The starting design is an 86-residue helical minibinder set against an NTF2 fold immunity protein from Actinomycetes.

Target sequence: MSQDDQQNDRGIAGARAAAQDFFDEMRRWEEWMESCRRDTTYADQLAAVKAVFDRYLAKKALARHQSRYDLLCFGTPPEFAEPILRVEQETPRKCWVYVPEGLIGGEARYAMVRESGAWKAAFKEVDVALTGGWKRWLDL

Starting design: QNIIKMLEKLLEQLEEKVEADGDKKLKEAVEKFKELMEIVKELERNDNLTPHHVKKLMHYVVIDLDDELGEFAEDVLRKIIAAYRR

Folding the sequences together gives this model.
């Protein structure tokens, strides 16, 4: 099976690409915040990250963030610089994208779901003990 | 510089609730908090501690707690973030 045949945007390759694009844009925002936040307004900082969220997050994830922007932080080093370890397809409309959890150890995984013909990030889980006991993370 | 003190005060309050209630989830959260405090202290010694680190620690600690304790932890986080805004 060729990669072009799996270029089906509905499968693992599509979910991986969407997650990578989201991580790259968040990483870019984090790097910008580190270097330039003193020269920008809070409103500009929020507008930039909201543009990323609007593009890449599922509707339920957007709703969760709408009242929580005052908790917004950026990582130093960037949180979204971690490599994708693997991707698993759970259903035709849902994939899990796994990354290391750099601060507390273990792994995190992002639920990528299909909405309106695109893969969107819906929520994040963590497994610090690597026991398969995945727990819903409050942020994402 | 005040982050460690704010976190230690929160830990003390949580420990008092564990002693009063014996809640297994709260007790587990307190033990996680103690483990992660060592990471936080190392970051502070290296002048690398940020509100982002505290936010991740708080999420890890409260991930299984009830909504009341979760909201209390978020209020502490808001104060830390506000203290670091210029």

Binder helix 3 lies across the target's loops, reaching Cys73, Glu79, Ile104 and the stretch from Lys135 to Asp139. Helix 4 gathers around target Leu71, with salt bridges to nearby Arg68 and Asp70. All structures and outcomes here are model predictions, not experimental measurements. Each mutant is built on the baseline, the best design so far, and compared with it.

## Positions 55 and 63

Binder Lys55 hydrogen-bonds to the backbone of target Leu71 and pairs with Asp139, while binder Ile63 rests against target Lys135, Arg136 and Trp137. What does Lys55→Arg/Ile63→Ala do?

The mutant ranks lower and is set aside. Its placement on the target is too uncertain to read contacts from. Arginine's bulk or alanine's lost nonpolar surface could be responsible.

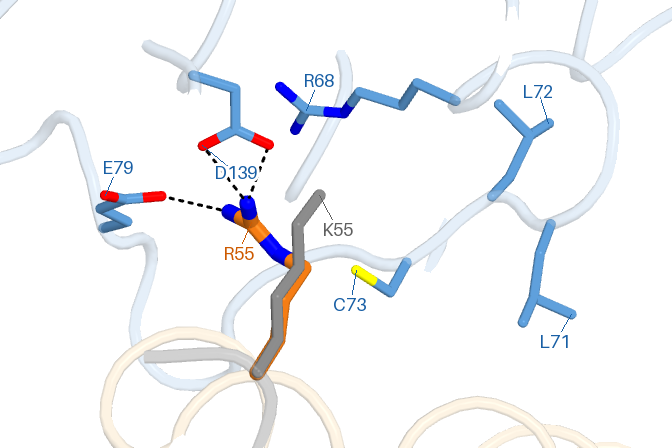
Lys55→Arg near target Leu71, Cys73 and Asp139, with the old side chain gray, the new one orange and target residues blue. Throughout, dashed lines are the polar contacts of just the one model drawn; the text follows the consensus of the predictions, so the two can differ.

## Position 84

Tyr84, on binder helix 4, has no lasting contact with the target. Can Tyr84→Asp matter?

Predicted affinity increases, and this becomes the baseline. The aspartate forms a salt bridge with target Arg37, so the gain probably comes from giving that positive charge a partner.

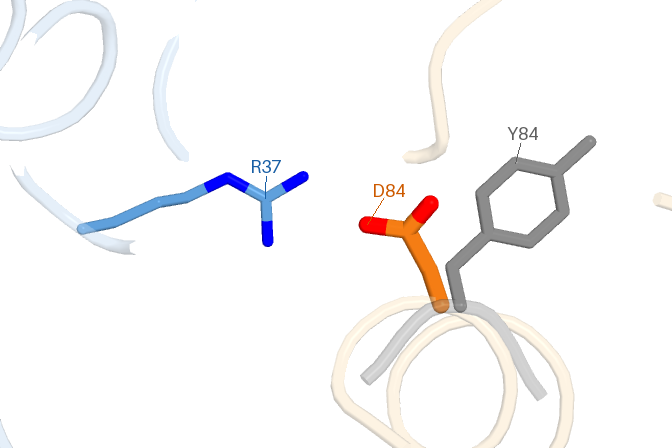
Tyr84→Asp beside target Arg37.

## Positions 77 and 84

Binder Leu77 leans on target Leu71, and Asp84 now pairs with target Arg37. How does Leu77→His/Asp84→Glu fare?

It is predicted to be severely damaging and is dropped. No reliable binding arrangement emerges. A polar ring may suit Leu71 badly, or the longer acid may fit Arg37 less well; the pair cannot tell us which.

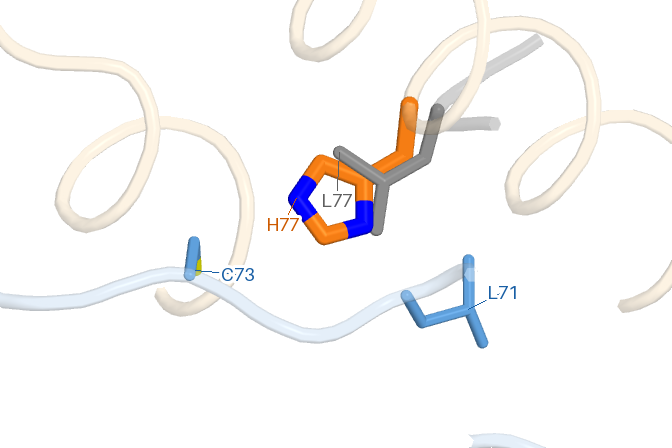
Leu77→His near target Leu71 and Cys73.

## Position 60

Tyr60, on binder helix 3, touches target Ile104, Val126, Val128 and Trp137 and hydrogen-bonds to Glu101. What happens with Tyr60→Gln?

This is a poorer predicted binder, so tyrosine stays. Glutamine reaches only Ile104, and binder Lys56 now sits near the like-charged target Lys124. A polar amide is probably a poor cover for this hydrophobic patch.

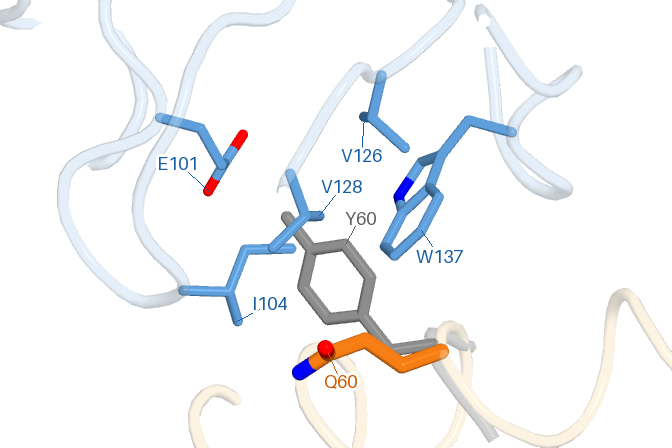
Tyr60→Gln among target Glu101, Ile104, Val126, Val128 and Trp137.

## Positions 32 and 57

Lys32, on binder helix 2, makes no regular target contact, while Leu57 on helix 3 meets target Leu103 and Ile104. What should we expect from Lys32→Arg/Leu57→Ile?

The mutant ranks higher, and both swaps are kept. Yet Arg32 finds no steady partner and Ile57 only grazes Leu103, so the contacts do not explain the gain.

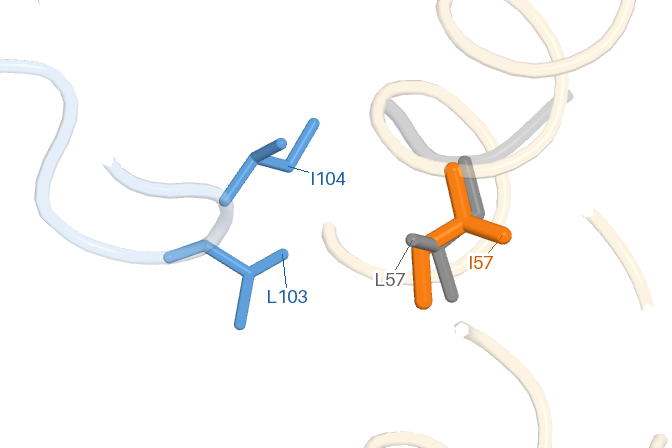
Leu57→Ile near target Leu103 and Ile104.

## Position 81

Ile81, on binder helix 4, nestles against target Leu71 and Cys73. What comes of Ile81→His?

Predicted affinity decreases sharply, and isoleucine remains. Histidine touches the same residues, but binder Lys56 loses its salt bridge to target Glu79 and approaches Lys124. The polar ring likely fits this nonpolar spot badly and disturbs the neighboring helix.

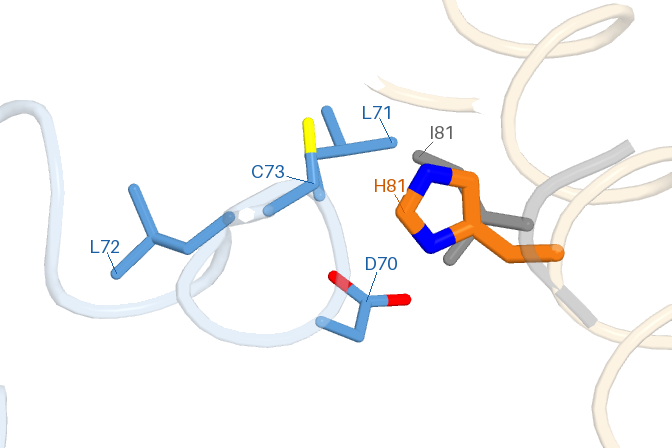
Ile81→His beside target Asp70, Leu71, Leu72 and Cys73.

## Positions 60 and 63

Binder Tyr60 covers target Ile104, Val128 and Trp137, and binder Ile63 adjoins target Val128, Lys135 and Trp137. Where does Tyr60→Trp/Ile63→Asp lead?

It ranks far lower and is discarded. Asp63 gains a salt bridge to target Lys135, but neither new residue touches Trp137, and binder Lys56 loses target Glu79. The new charge pair apparently cannot repay those losses, though neither swap can be singled out.

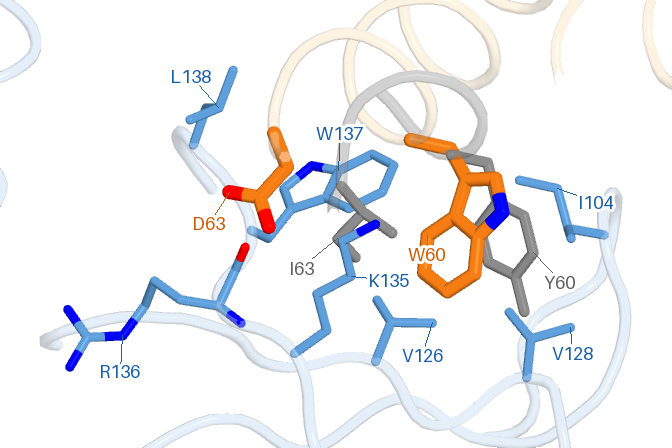
Tyr60→Trp/Ile63→Asp near target Ile104, Val128, Lys135 and Trp137.

## Positions 59 and 70

Binder His59 lies along target Trp137, Leu138 and Asp139, while Gly70 on helix 4 has no consistent contact. What follows from His59→Phe/Gly70→Ile?

The pair is predicted to be advantageous and enters the baseline. Phe59 keeps histidine's neighbors, and Ile70 reaches target Leu138. Burying more nonpolar surface there plausibly helps, and replacing glycine may steady the helix, but the credit cannot be divided.

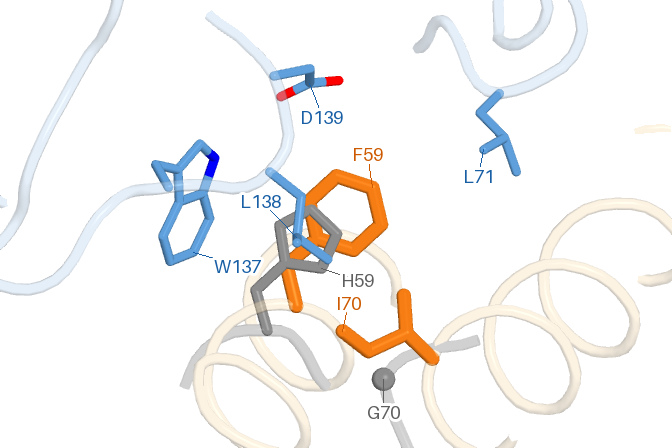
His59→Phe/Gly70→Ile around target Leu71, Trp137, Leu138 and Asp139.

## Positions 52 and 60

Binder His52 sits against target Cys73, Phe74 and Gly75 and hydrogen-bonds to Glu79, while binder Tyr60 spans its hydrophobic patch. What is the effect of His52→Met/Tyr60→Leu?

Predicted affinity is about unchanged, so the baseline stands. Met52 keeps the neighbors without the hydrogen bond, and Leu60 retains target Ile104 and Trp137. Leucine may preserve the nonpolar cover that glutamine could not.

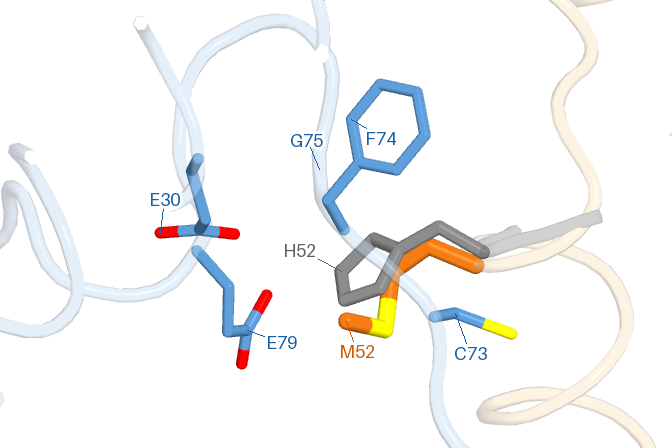
His52→Met beside target Cys73, Phe74, Gly75 and Glu79.

## Positions 43 and 70

Leu43, on binder helix 2, just brushes target Leu103, and binder Ile70 meets target Leu138. How does Leu43→Phe/Ile70→Glu compare?

It is a poorer predicted binder and is not kept. Phe43 settles onto Leu103 and Glu70 still touches Leu138, but binder Lys55 loses its hydrogen bond to target Leu71. Placing a charge against leucine may be costly, although the bulkier Phe43 could also shift the fit.

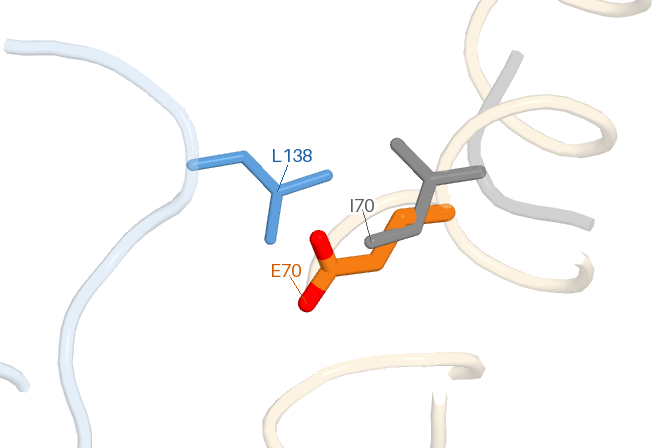
Ile70→Glu next to target Leu138.

## Position 77

Binder Leu77 still rests on target Leu71. What does the smaller side chain of Leu77→Val bring?

Predicted affinity increases, and valine joins the baseline. It keeps the Leu71 contact, and binder Arg85 regains a hydrogen bond to target Tyr42. A compact nonpolar residue may let helix 4 seat more comfortably.

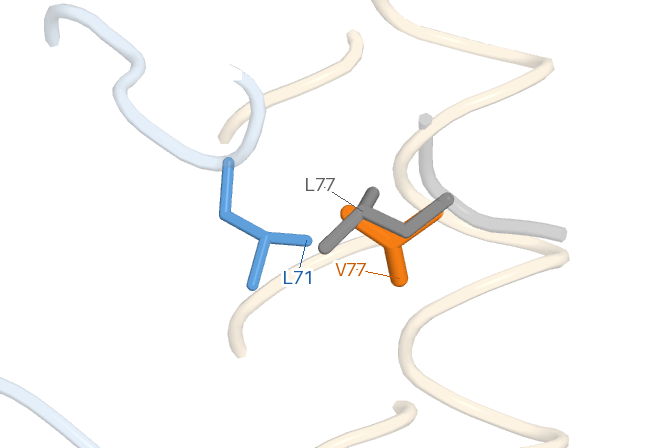
Leu77→Val against target Leu71.

## Position 14

Leu14, on binder helix 1, makes no sustained contact with the target. Does Leu14→Phe register?

The swap is predicted to be tolerated, without a gain, and is not adopted. Phenylalanine also stays clear of the target, which probably explains the indifference.

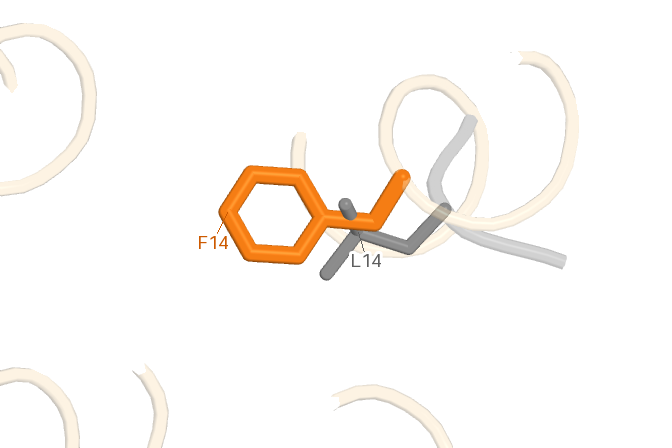
Leu14→Phe, with no target residue close enough to draw.

## Position 52

Binder His52 still lies by target Cys73 to Gly75, hydrogen-bonded to Glu79. What about His52→Asn?

It ranks about level, and histidine stays. Asparagine keeps that loop contact and the hydrogen bond, so its amide seems an adequate stand-in.

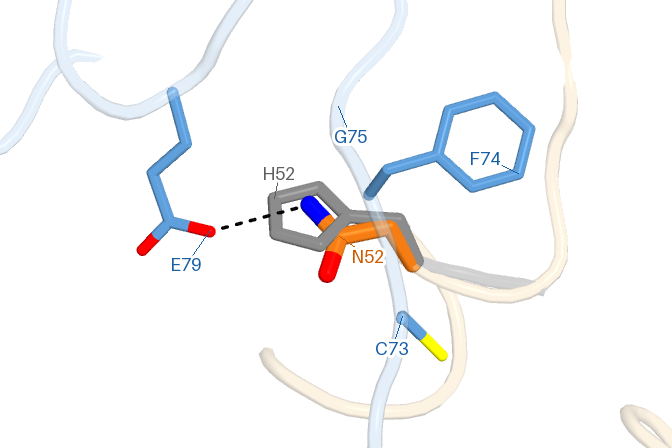
His52→Asn beside target Cys73, Phe74, Gly75 and Glu79.

## Position 70

Binder Ile70 has target Leu138 as its partner. How does an aromatic ring do there, in Ile70→Phe?

The swap is predicted to be damaging and is left behind. Phenylalanine still touches Leu138, so the contacts offer no clear cause; the ring's size or shape may fit less well.

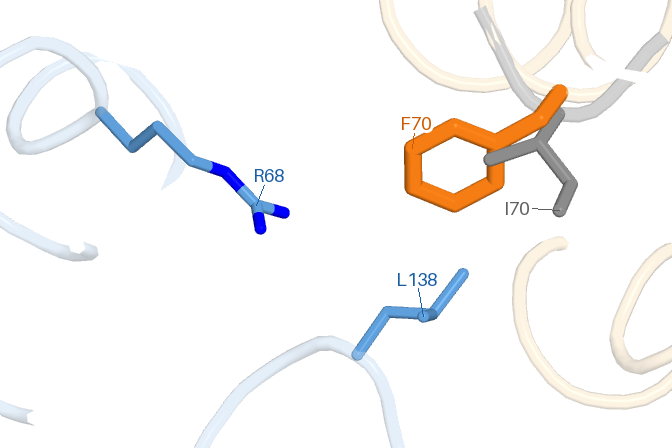
Ile70→Phe near target Arg68 and Leu138.

## Position 52 again

What happens when His52→Ala removes the binder ring that meets target Cys73 to Gly75 and Glu79?

Predicted affinity holds roughly steady, and the baseline is unchanged. Alanine only skims those residues, while binder Leu36 and Lys56 pick up contact with target Ile104. Together with methionine and asparagine, this suggests that histidine's contacts are dispensable.

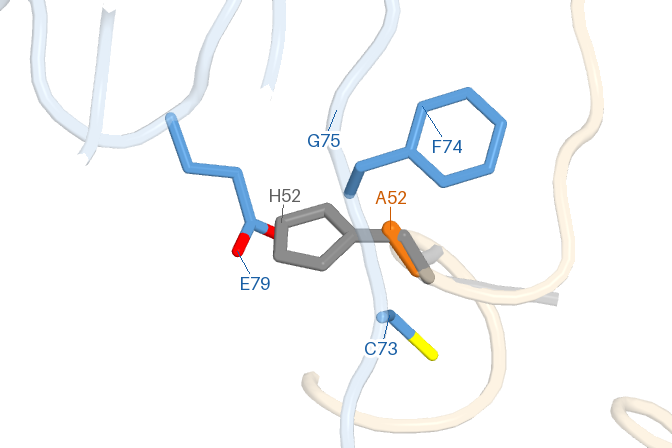
His52→Ala near target Cys73, Phe74, Gly75 and Glu79.

## Position 62

Val62, on binder helix 3, has only a glancing contact with target Leu138. What does Val62→Tyr change?

The mutant ranks about the same and is not carried forward. Tyrosine finds no steady target partner, so its extra surface likely adds nothing to the interface.

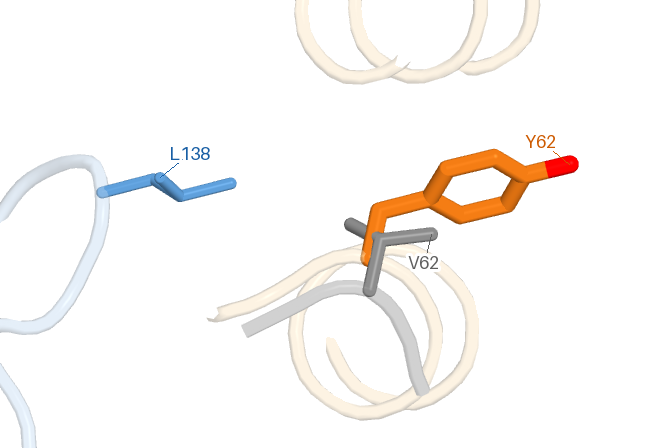
Val62→Tyr near target Leu138.

## What this target wants

The best design carries Lys32→Arg/Leu57→Ile/His59→Phe/Gly70→Ile/Leu77→Val/Tyr84→Asp. It ranks far higher than the start, with a confidently predicted interface.

Final design: QNIIKMLEKLLEQLEEKVEADGDKKLKEAVERFKELMEIVKELERNDNLTPHHVKKIMFYVVIDLDDELIEFAEDVVRKIIAADRR

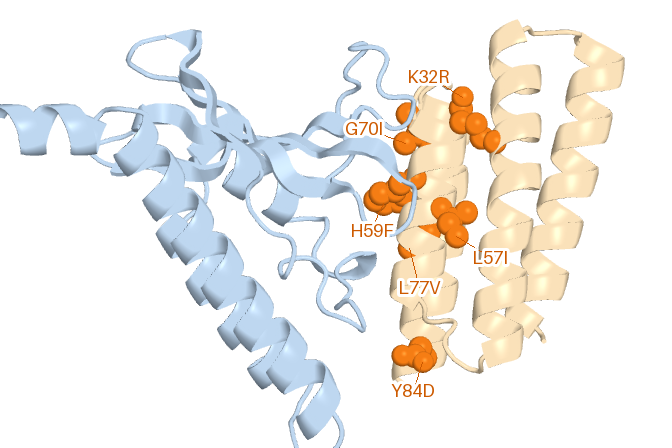
The whole final complex, with the target pale blue, the binder pale orange and side chains that differ from the start as orange spheres.

The predictions favor nonpolar side chains of fitting size on helices 3 and 4. Binder Val77 and Ile81 hold target Leu71; Phe59 and Ile70 cover target Leu138; and Tyr60 and Ile63 lie against target Trp137. Leucine also appears acceptable at 60, though it is seen only alongside Met52.

Around this core, the favored design pairs charges. Binder Asp84 meets target Arg37, the pairing best supported by a single swap. Binder Lys55, Lys56, Asp64, Glu74 and Arg78 meet target Asp139, Glu79/Glu101, Lys135, Arg68 and Asp70, respectively. Binder position 52 is permissive despite its contacts, and the swaps at 14 and 62 change little.

The predictions argue against histidine at 81, glutamine at 60 and phenylalanine at 70. With less certainty, since these come in paired swaps, they also disfavor histidine at 77, glutamate at 70 and alanine or aspartate at 63.